# Nanobody mutations at a helical surface of a DUF6979 protein

The binder covers a mostly helical surface of a DUF6979 family protein from Flavobacteriaceae, where aliphatic side chains lie among lysines and glutamates. All structures, and all judgements of how a mutation affects binding, are computed rather than measured.

Target sequence: MKEKISNYNKYGLAAKEATLMGGNPVESWGIAVKDFESKSAKIKGCPKNAFLGLCEAGLVKGIKPVSYFKRKRENLNKKYAIKAVELLALDSNLSKNELWKKVREELSIGEKEHNSQMDVVLALWDKKLIQLK

Starting nanobody (VHH) sequence: QVQLQESGGGLVQPGGSLRLSCTASESLSSILSMGWYRQISGKERELVARITLFADLPDYSDSVKGRFTITRDNTKNTVYLQMNSLKRGDTAVYYCNARVPKNTKLQNIWGQGTQVTVSS

Here is the predicted structure of the unmutated complex.
């Protein structure tokens, strides 16, 4: 059955690639972004932390649900990603802009642009790599 | 269809505590999230606390952070709201809500409402 195609960027593709590599998602993410054009693109934290947050929560198929962060700090990117998964489970046809708007409304975070976190979530969702436990 | 049974409300003095319970008719594993909204007289229903069950991740409104705690007990299909340091402004009807996955008749399920009154 064909699903609606969501528009997601290179960070969404990196999350898909890192998932399919299996193993340690921190290392796999590093491999997936190593050929990006600039240093700032390679080290961008928001999409990486969203991806690792989903992995830590056990929501990514084939990835062990353990802590991938050295410090026990609030990970806002994890909160955004998990809320987005819930919203997609309620309405799988949400576009990237609609999804982010609903995440902002649900978490009361006002006017704020996402930084590729929704691209990560949508790529994994659309490729059926998200699992709900 | 998931049904919700609420309990635990009542009358309490300022500074007191209450625990609300919300029991689902099905396993919590079949529910995306559960939580409480409240309706203060003369105001619109507002979020109090919600837990995303598949990620064990709570979220709280600013007005209750540090005073209220949402928890779950999978063996009893129940979510609890522990309300401490209650204030007169917490007086409201508290409604349990559950969000269930796509492809059910109703994706938002509401409890009957539980009165909480904070008065000296």
């Amino acid at each position: 059955m064909k699903e609606k195609i969501s528009n997601y960027n290179k960070y969404g593709l990196a999350a898909k690639e890192a998932t399919l590599m299996g193993g340690n998602p921190v290392e796999s993410w590093g491999i997936a972004v190593k050929d990006f054009e600039s240093k700032s693109a390679k080290i961008k934290g928001c999409p990486k932390n969203a991806f690792l947050g989903l992995c830590e929560a056990g929501l990514v198929k084939g990835i062990k649900p353990v802590s991938y962060f050295k410090r026990k700090r609030e990970n806002l990117n994890k909160k955004y990603a998990i809320k987005a998964v819930e919203l997609l489970a309620l309405d799988s046809n949400l576009s990237k802009n609609e999804l982010w708007k609903k995440v902002r409304e649900e978490l009361s975070i006002g006017e704020k642009e996402h930084n590729s976190q929704m691209d990560v979530v949508l790529a994994l969702w659309d490729k059926k790599l998200i699992q709900l436990k | 269809q998931v049904q919700l049974q609420e309990s635990g409300g009542g009358l309490v003095q300022p500074g007191g505590s209450l625990r609300l319970s919300c029991t689902a008719s099905e396993s919590l594993s079949s529910i995306l999230s559960m939580g409480w909204y409240r309706q203060i007289s003369g105001k619109e229903r507002e979020l109090v606390a919600r837990i995303t069950l598949f990620a064990d991740l709570p979220d709280y409104s600013d007005s209750v952070k540090g005073r209220f705690t949402i928890t779950r007990d999978n063996t009893k299909n129940t979510v609890y709201l522990q309300m401490n340091s209650l204030k007169r402004g917490d007086t409201a009807v508290y409604y349990c809500n559950a969000r269930v996955p796509k492809n059910t008749k109703l994706q938002n399920i509401w409890g009957q409402g539980t009165q909480v009154t904070v008065s000296s």

Numbering is sequential along each chain and follows no antibody scheme. Initially, binder CDR2 residues Thr52, Phe54, Ala55 and Leu57 gather around target Ile82. Target Glu86 takes hydrogen bonds from binder Ser33 and Thr52 and forms a salt bridge with CDR3 Arg99. Each trial modifies the best design so far, called the incumbent.

## Trial 1: L32V + R99I + K102Y

The predicted effect of L32V + R99I + K102Y is strongly negative. In the incumbent, CDR1 Leu32 rests on target Ala89 and Leu90, binder Arg99 pairs with target Glu86 and Glu106, and CDR3 Lys102 has no stable partner. The variant cannot be placed reliably. Losing the salt bridges is a plausible cause, though not an isolated one.

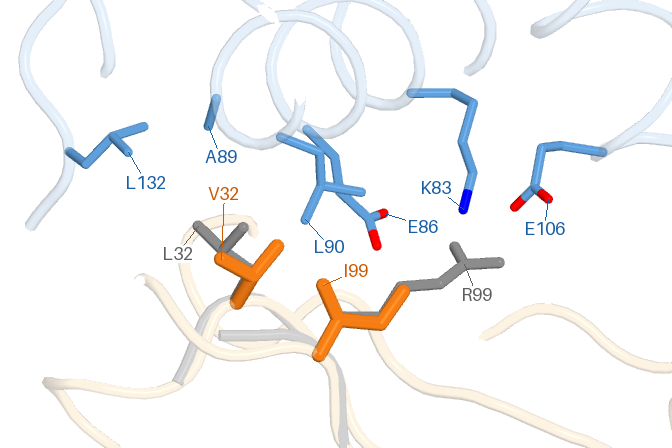
R99I and L32V overlaid on the incumbent's pose near target Glu86, Leu90 and Glu106, with old side chains gray, new ones orange and target residues blue. The close-ups each come from a single predicted structure, whose polar contacts are dashed; the text follows the consensus of the predictions, so the two can differ.

## Trial 2: T52P + F54Y + L57I

T52P + F54Y + L57I is predicted to impair binding severely. In CDR2, proline removes the hydrogen bond to target Glu86, Tyr54 loses the phenylalanine's contacts with target Val85, Glu86 and Leu132, and Ile57 leaves target Ile82. The whole binder shifts, perhaps because the altered loop no longer fits the helix.

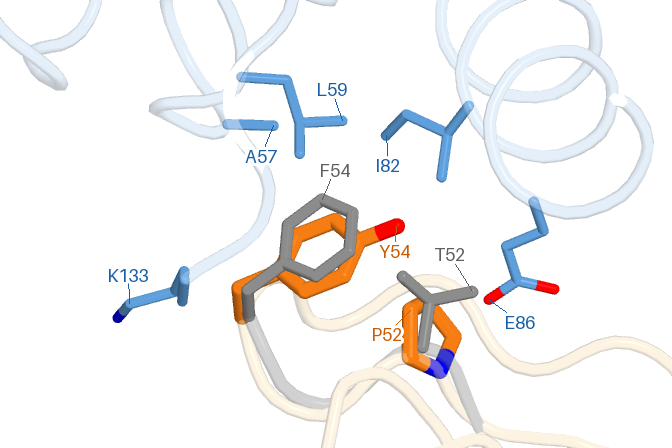
F54Y and T52P near target Leu59, Ile82 and Glu86, with the old binder overlaid on the new pose.

## Trial 3: T52I + L57F + P101K

Computed binding goes up with T52I + L57F + P101K, and the variant becomes the incumbent. Binder Ile52 trades a hydrogen bond for packing across target Ile82, Lys83 and Glu86. Binder Phe57 keeps target Lys79 and Ile82 and adds Lys78. In CDR3, Lys101 hydrogen-bonds to the backbone of target Ala89, which proline only grazed, while Gln107 loses its bond to target Leu90. Broader packing along the helix may explain the shared gain.

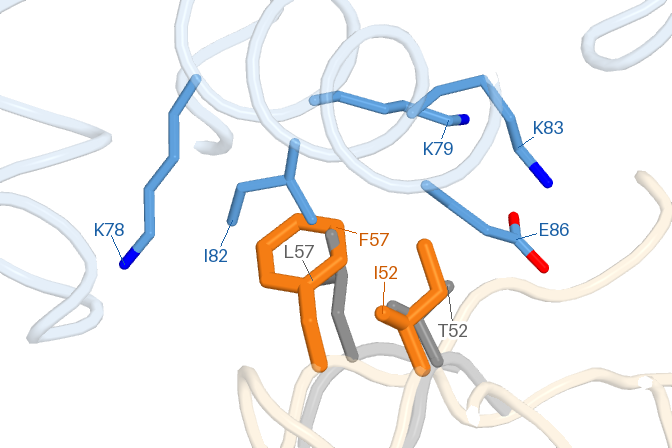
T52I and L57F beside target Lys78, Lys79, Ile82, Lys83 and Glu86.

## Trial 4: S33Q + F57G

S33Q + F57G is expected to reduce affinity greatly. No dependable complex emerges. Glycine removes the binder ring that covers target Lys78, Lys79 and Ile82, and glutamine may be too long to reproduce the hydrogen bond from CDR1 Ser33 to target Glu86.

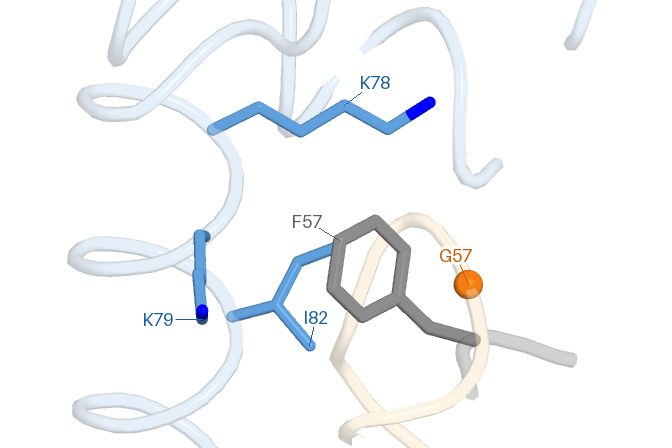
F57G overlaid on the incumbent's pose, with target Lys78, Lys79 and Ile82.

## Trial 5: L32I + I52L + F57W

With L32I + I52L + F57W, computed binding goes down sharply. Binder Ile32 retains the leucine's partners, but Leu52 loses target Lys83, Trp57 loses target Lys79, and neighbouring Ala55 parts from target Ile82. All three replacements are hydrophobic, which suggests that shape matters here as well as nonpolar character.

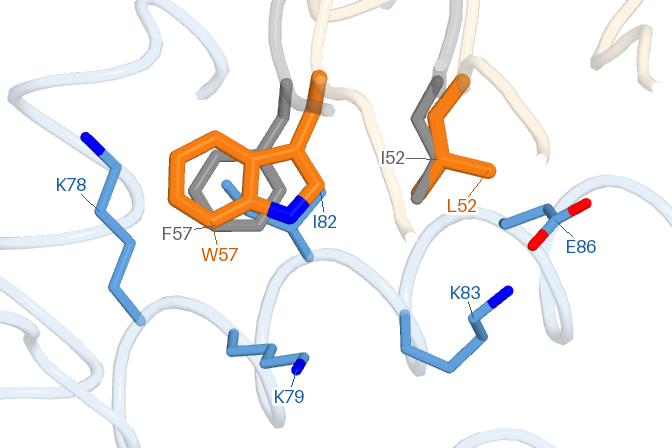
F57W and I52L beside target Lys78, Lys79, Ile82 and Lys83.

## Trial 6: F54A + F57G

F54A + F57G has a strongly negative predicted effect. Binder Phe54 normally lies against target Leu59, Val85, Glu86 and Leu132, while Phe57 covers target Ile82 and nearby lysines. Removing both rings probably strips away much of the buried surface, and the variant's placement is uncertain.

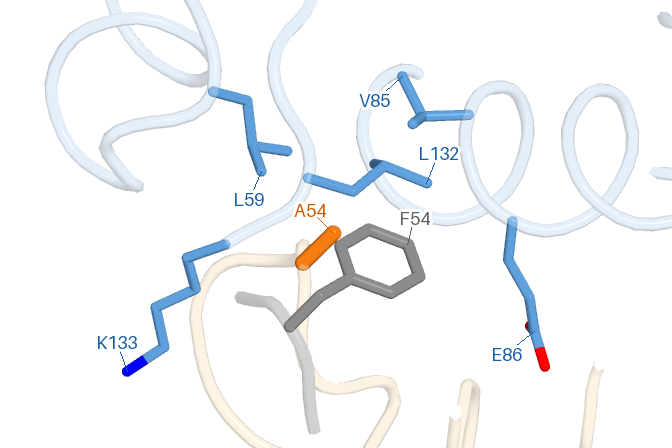
F54A overlaid on the incumbent's pose, with target Leu59, Val85, Glu86 and Leu132.

## Trial 7: M34V + T104G

M34V + T104G is predicted to improve binding, and both mutations are carried forward. Neither CDR1 position 34 nor CDR3 position 104 touches the target consistently, before or after. Binder Asp59 gains packing against target Lys79, but the contacts do not otherwise explain the result. An indirect effect on loop conformation is possible.

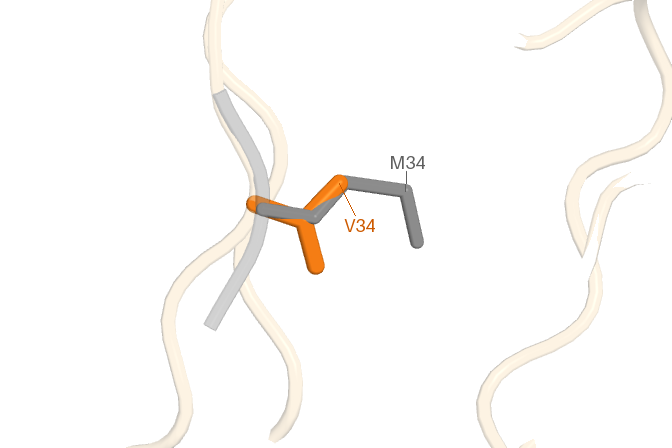
M34V, with no target residue near enough to be drawn.

## Trial 8: F54Y + A55S

A large loss of affinity is expected from F54Y + A55S. The incumbent's Phe54 and Ala55 both touch target Leu59, and the alanine also meets target Ile82. Each mutation brings a hydroxyl to this largely nonpolar patch, where burial without a hydrogen-bond partner could be costly. There is no reliable pose to confirm this.

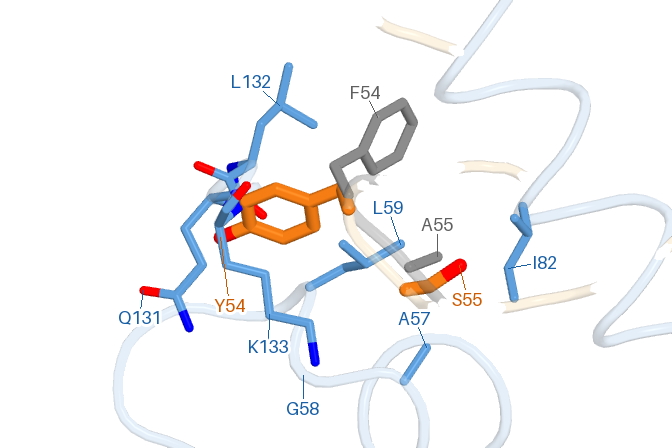
F54Y and A55S overlaid on the incumbent's pose near target Leu59, Ile82 and Leu132.

## Trial 9: R50G + R99T

Computed binding falls steeply with R50G + R99T. CDR2 Arg50 sits near the like charge of target Lys83, so its removal might ease repulsion. However, threonine cannot replace the salt bridges from binder Arg99 to target Glu86 and Glu106, a loss that may outweigh any relief. The variant has no well-defined binding mode.

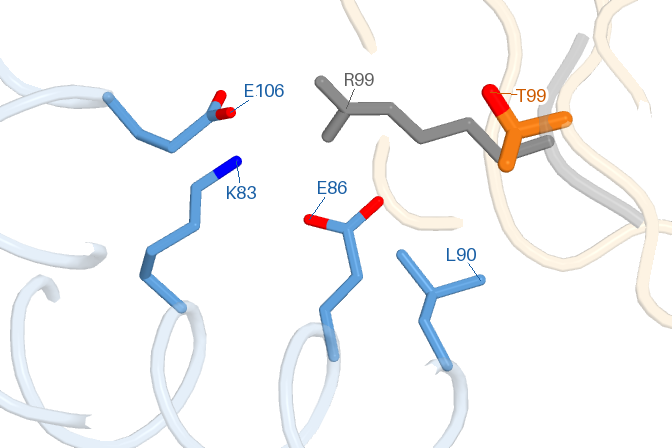
R99T with target Lys83, Glu86, Leu90 and Glu106.

## Trial 10: V34M + F57L

The predicted effect of V34M + F57L, which restores two starting residues, is negative. Binder Leu57 holds target Lys79 and Ile82 but misses Lys78, while binder Met34 has no steady partner. Packing also lapses between binder Asp59 and target Lys79, and between binder Lys101 and target Leu90. Either reversion could contribute.

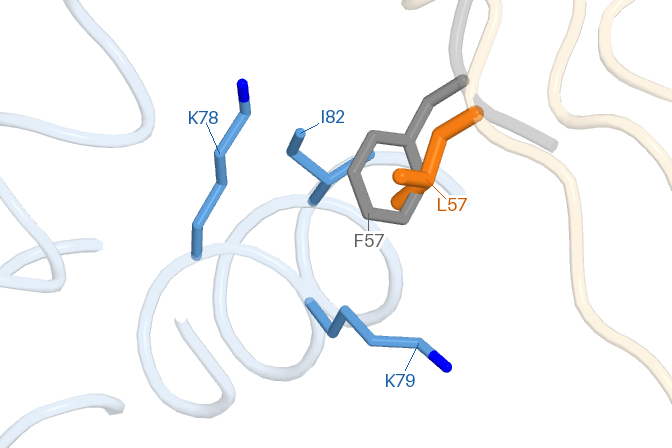
F57L beside target Lys78, Lys79 and Ile82.

## Trial 11: F54A + R99K

F54A + R99K is predicted to impair binding greatly. The variant finds no convincing position on the target. Alanine presumably vacates the patch around target Leu59 and Val85. Lysine keeps the charge of binder Arg99 but lacks its branched guanidinium group, which may be needed to engage two glutamates at once.

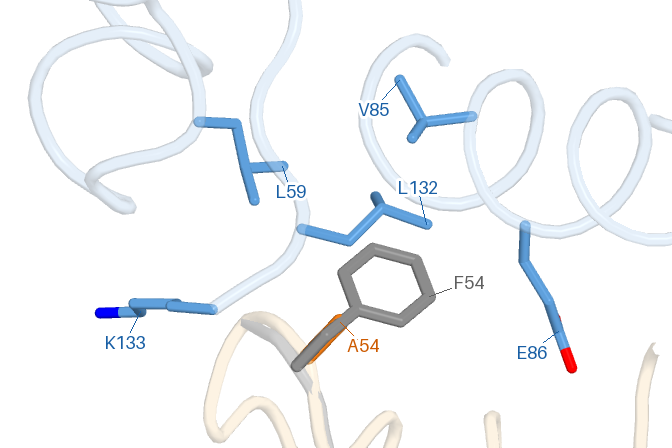
F54A overlaid on the incumbent's pose near target Leu59, Val85 and Leu132.

## Trial 12: S33V + F54Y + L106W

For S33V + F54Y + L106W, the predicted effect is strongly negative. Binder Val33 lacks the hydroxyl that bonds to target Glu86, Tyr54 adds one in mostly nonpolar surroundings, and Trp106 enlarges a CDR3 side chain that rests on target Leu90. Any of these could contribute, and the new contacts cannot be assigned.

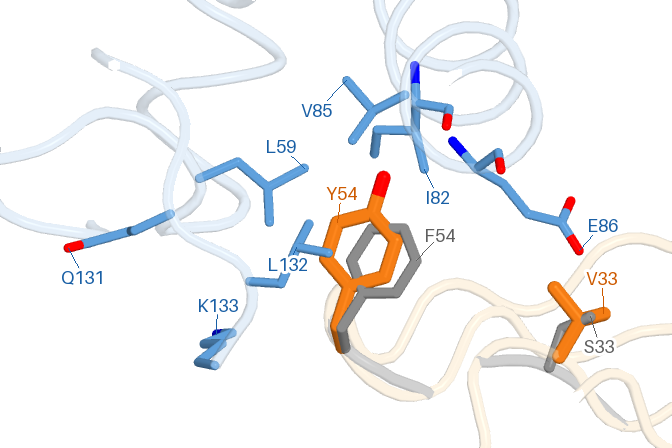
F54Y and S33V overlaid on the incumbent's pose near target Leu59, Val85, Glu86 and Leu132.

## Trial 13: I52F + F57L

I52F + F57L is expected to reduce affinity substantially. Binder Phe52 meets the same residues as isoleucine, whereas Leu57 retains only target Ile82. New contacts from binder Leu32 to target Glu86 and from binder Phe54 to target Ile82 do not compensate. The loss exceeds that of trial 10, which also includes F57L, hinting that a ring fits position 52 poorly.

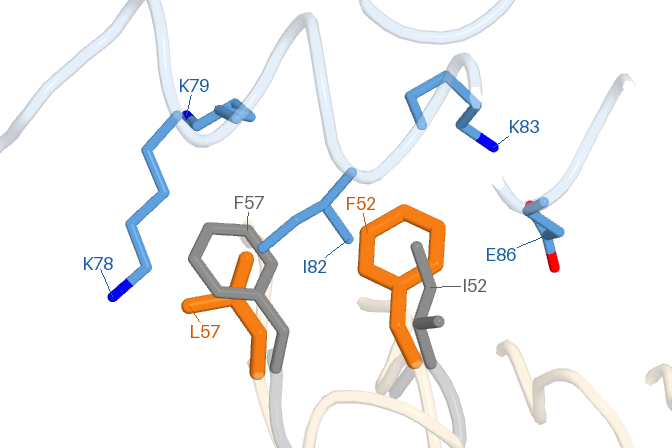
I52F and F57L beside target Lys78, Lys79, Ile82 and Glu86.

## Trial 14: F54Y + F57E + R99K

Computed binding drops far below the incumbent's with F54Y + F57E + R99K. Although binder Glu57 could in principle attract target Lys78 and Lys79, it gives up the ring that lies against them. With binder Phe54 and Arg99 also replaced and no trustworthy pose, the causes cannot be separated.

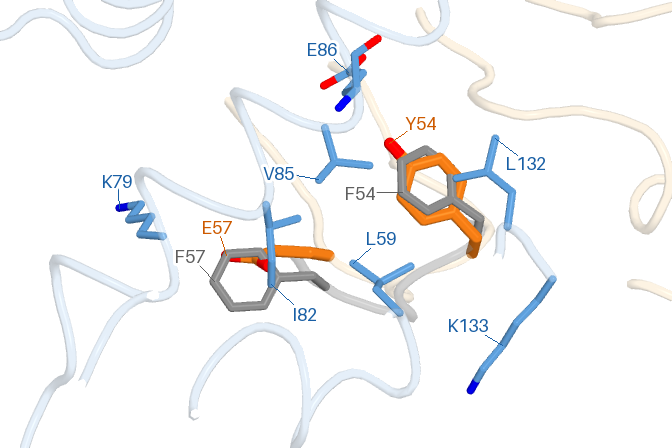
F54Y and F57E with target Leu59, Lys79, Ile82 and Val85.

## Trial 15: L32V + L106A

L32V + L106A is expected to enhance affinity and gives the new incumbent. Binder Val32 touches target Glu86 and Leu90 in place of Ala89 and Leu90, and binder Ala106 still reaches target Leu90. Smaller side chains may seat more comfortably here, even though binder Lys101 loses its hydrogen bond to target Ala89. L32V is thus tolerated in this setting, pointing suspicion at the other mutations of trial 1.

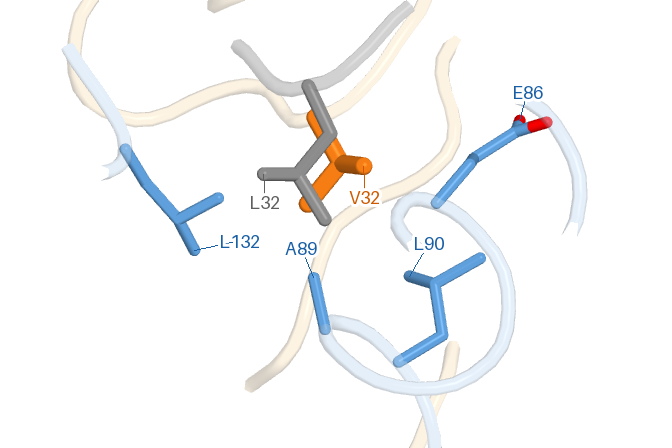
L32V beside target Glu86, Ala89 and Leu90.

## Trial 16: F54E + F57Y

F54E + F57Y is predicted to impair binding markedly. Binder Glu54 keeps target Leu132 and forms a backbone-to-backbone hydrogen bond with target Lys133, but loses Leu59, Val85 and Glu86. Binder Tyr57 loses target Lys79. A carboxylate probably suits the nonpolar patch poorly, and a salt bridge gained between framework Lys65 and target Glu74 does not rescue the variant.

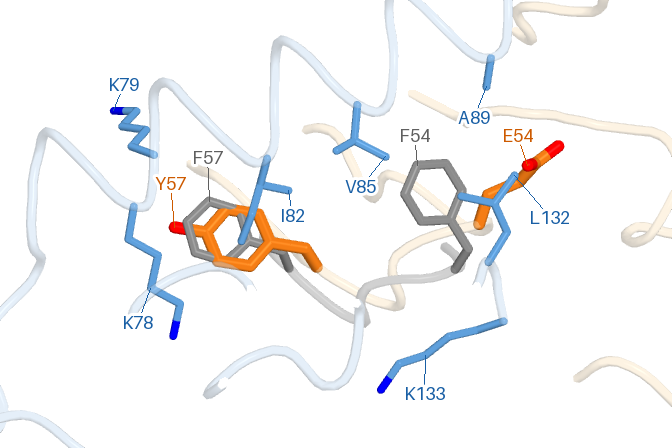
F54E and F57Y with target Lys79, Ile82, Val85, Leu132 and Lys133.

## Trial 17: S33I + A106S

With S33I + A106S, computed binding goes down by a wide margin. Isoleucine cannot donate the hydrogen bond from binder position 33 to target Glu86, and binder Ser106 would put a polar group beside target Leu90. Both explanations are tentative because the complex is not modelled with confidence.

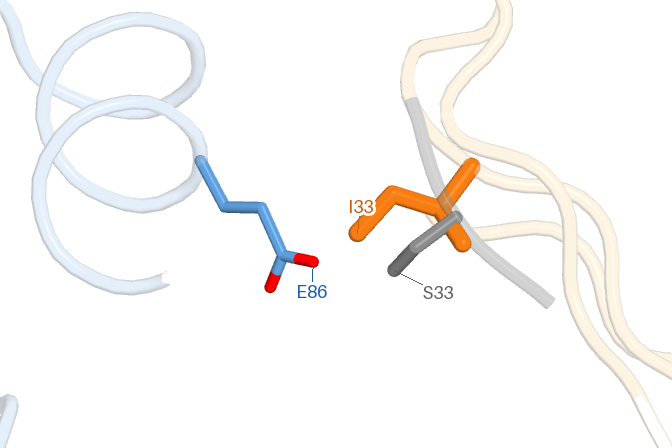
S33I beside target Glu86.

## Trial 18: V32I + V100L + K102R

The predicted effect of V32I + V100L + K102R is roughly neutral, and the incumbent stays. Binder Ile32 keeps target Leu90 and exchanges Glu86 for Ala89. In CDR3, position 100 only grazes target Leu90 with either side chain and position 102 has no lasting contact, which may explain the tolerance.

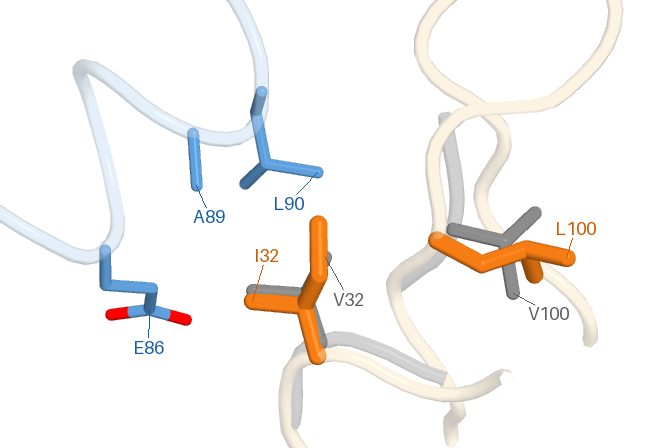
V32I and V100L near target Glu86, Ala89 and Leu90.

## Final design

The best design is that of trial 15, carrying L32V + M34V + T52I + L57F + P101K + T104G + L106A. Its predicted binding is far better than the starting nanobody's, and its interface is modelled with confidence.

Final sequence: QVQLQESGGGLVQPGGSLRLSCTASESLSSIVSVGWYRQISGKERELVARIILFADFPDYSDSVKGRFTITRDNTKNTVYLQMNSLKRGDTAVYYCNARVKKNGKAQNIWGQGTQVTVSS

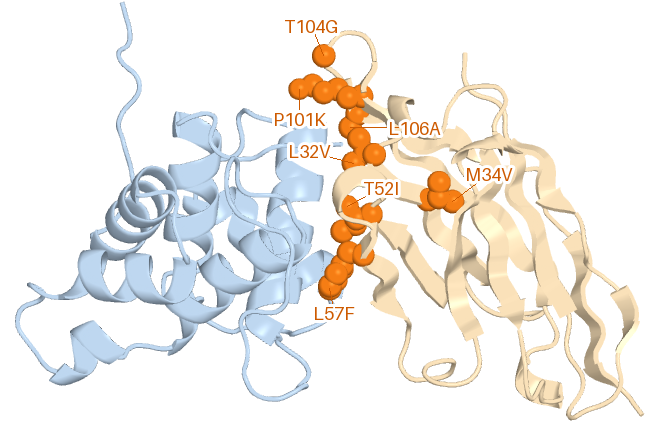
The final complex, with the target pale blue, the binder pale orange and side chains that differ from the start as orange spheres.

## What this target wants from a binder

The predictions favor a closely fitted hydrophobic CDR2: Phe54 against target Leu59, Val85 and Leu132, Ala55 beside it, Ile52 over target Ile82, and Phe57 across target Lys78, Lys79 and Ile82. They also favor specific polar partners. Binder Ser33 hydrogen-bonds to target Glu86, binder Arg99 bridges target Glu86 and Glu106, and binder Asp59, which no trial alters, pairs with target Lys79. Around target Leu90, the binder's compact Val32 and Ala106 pack alongside Lys101.

The changes to avoid are polar or small replacements for binder Phe54, larger side chains at position 33, substitutions of Arg99, and departures from Ile52 and Phe57, even conservative ones. Because every trial combines mutations, these preferences are inferred from recurring patterns, and no single residue's contribution is established.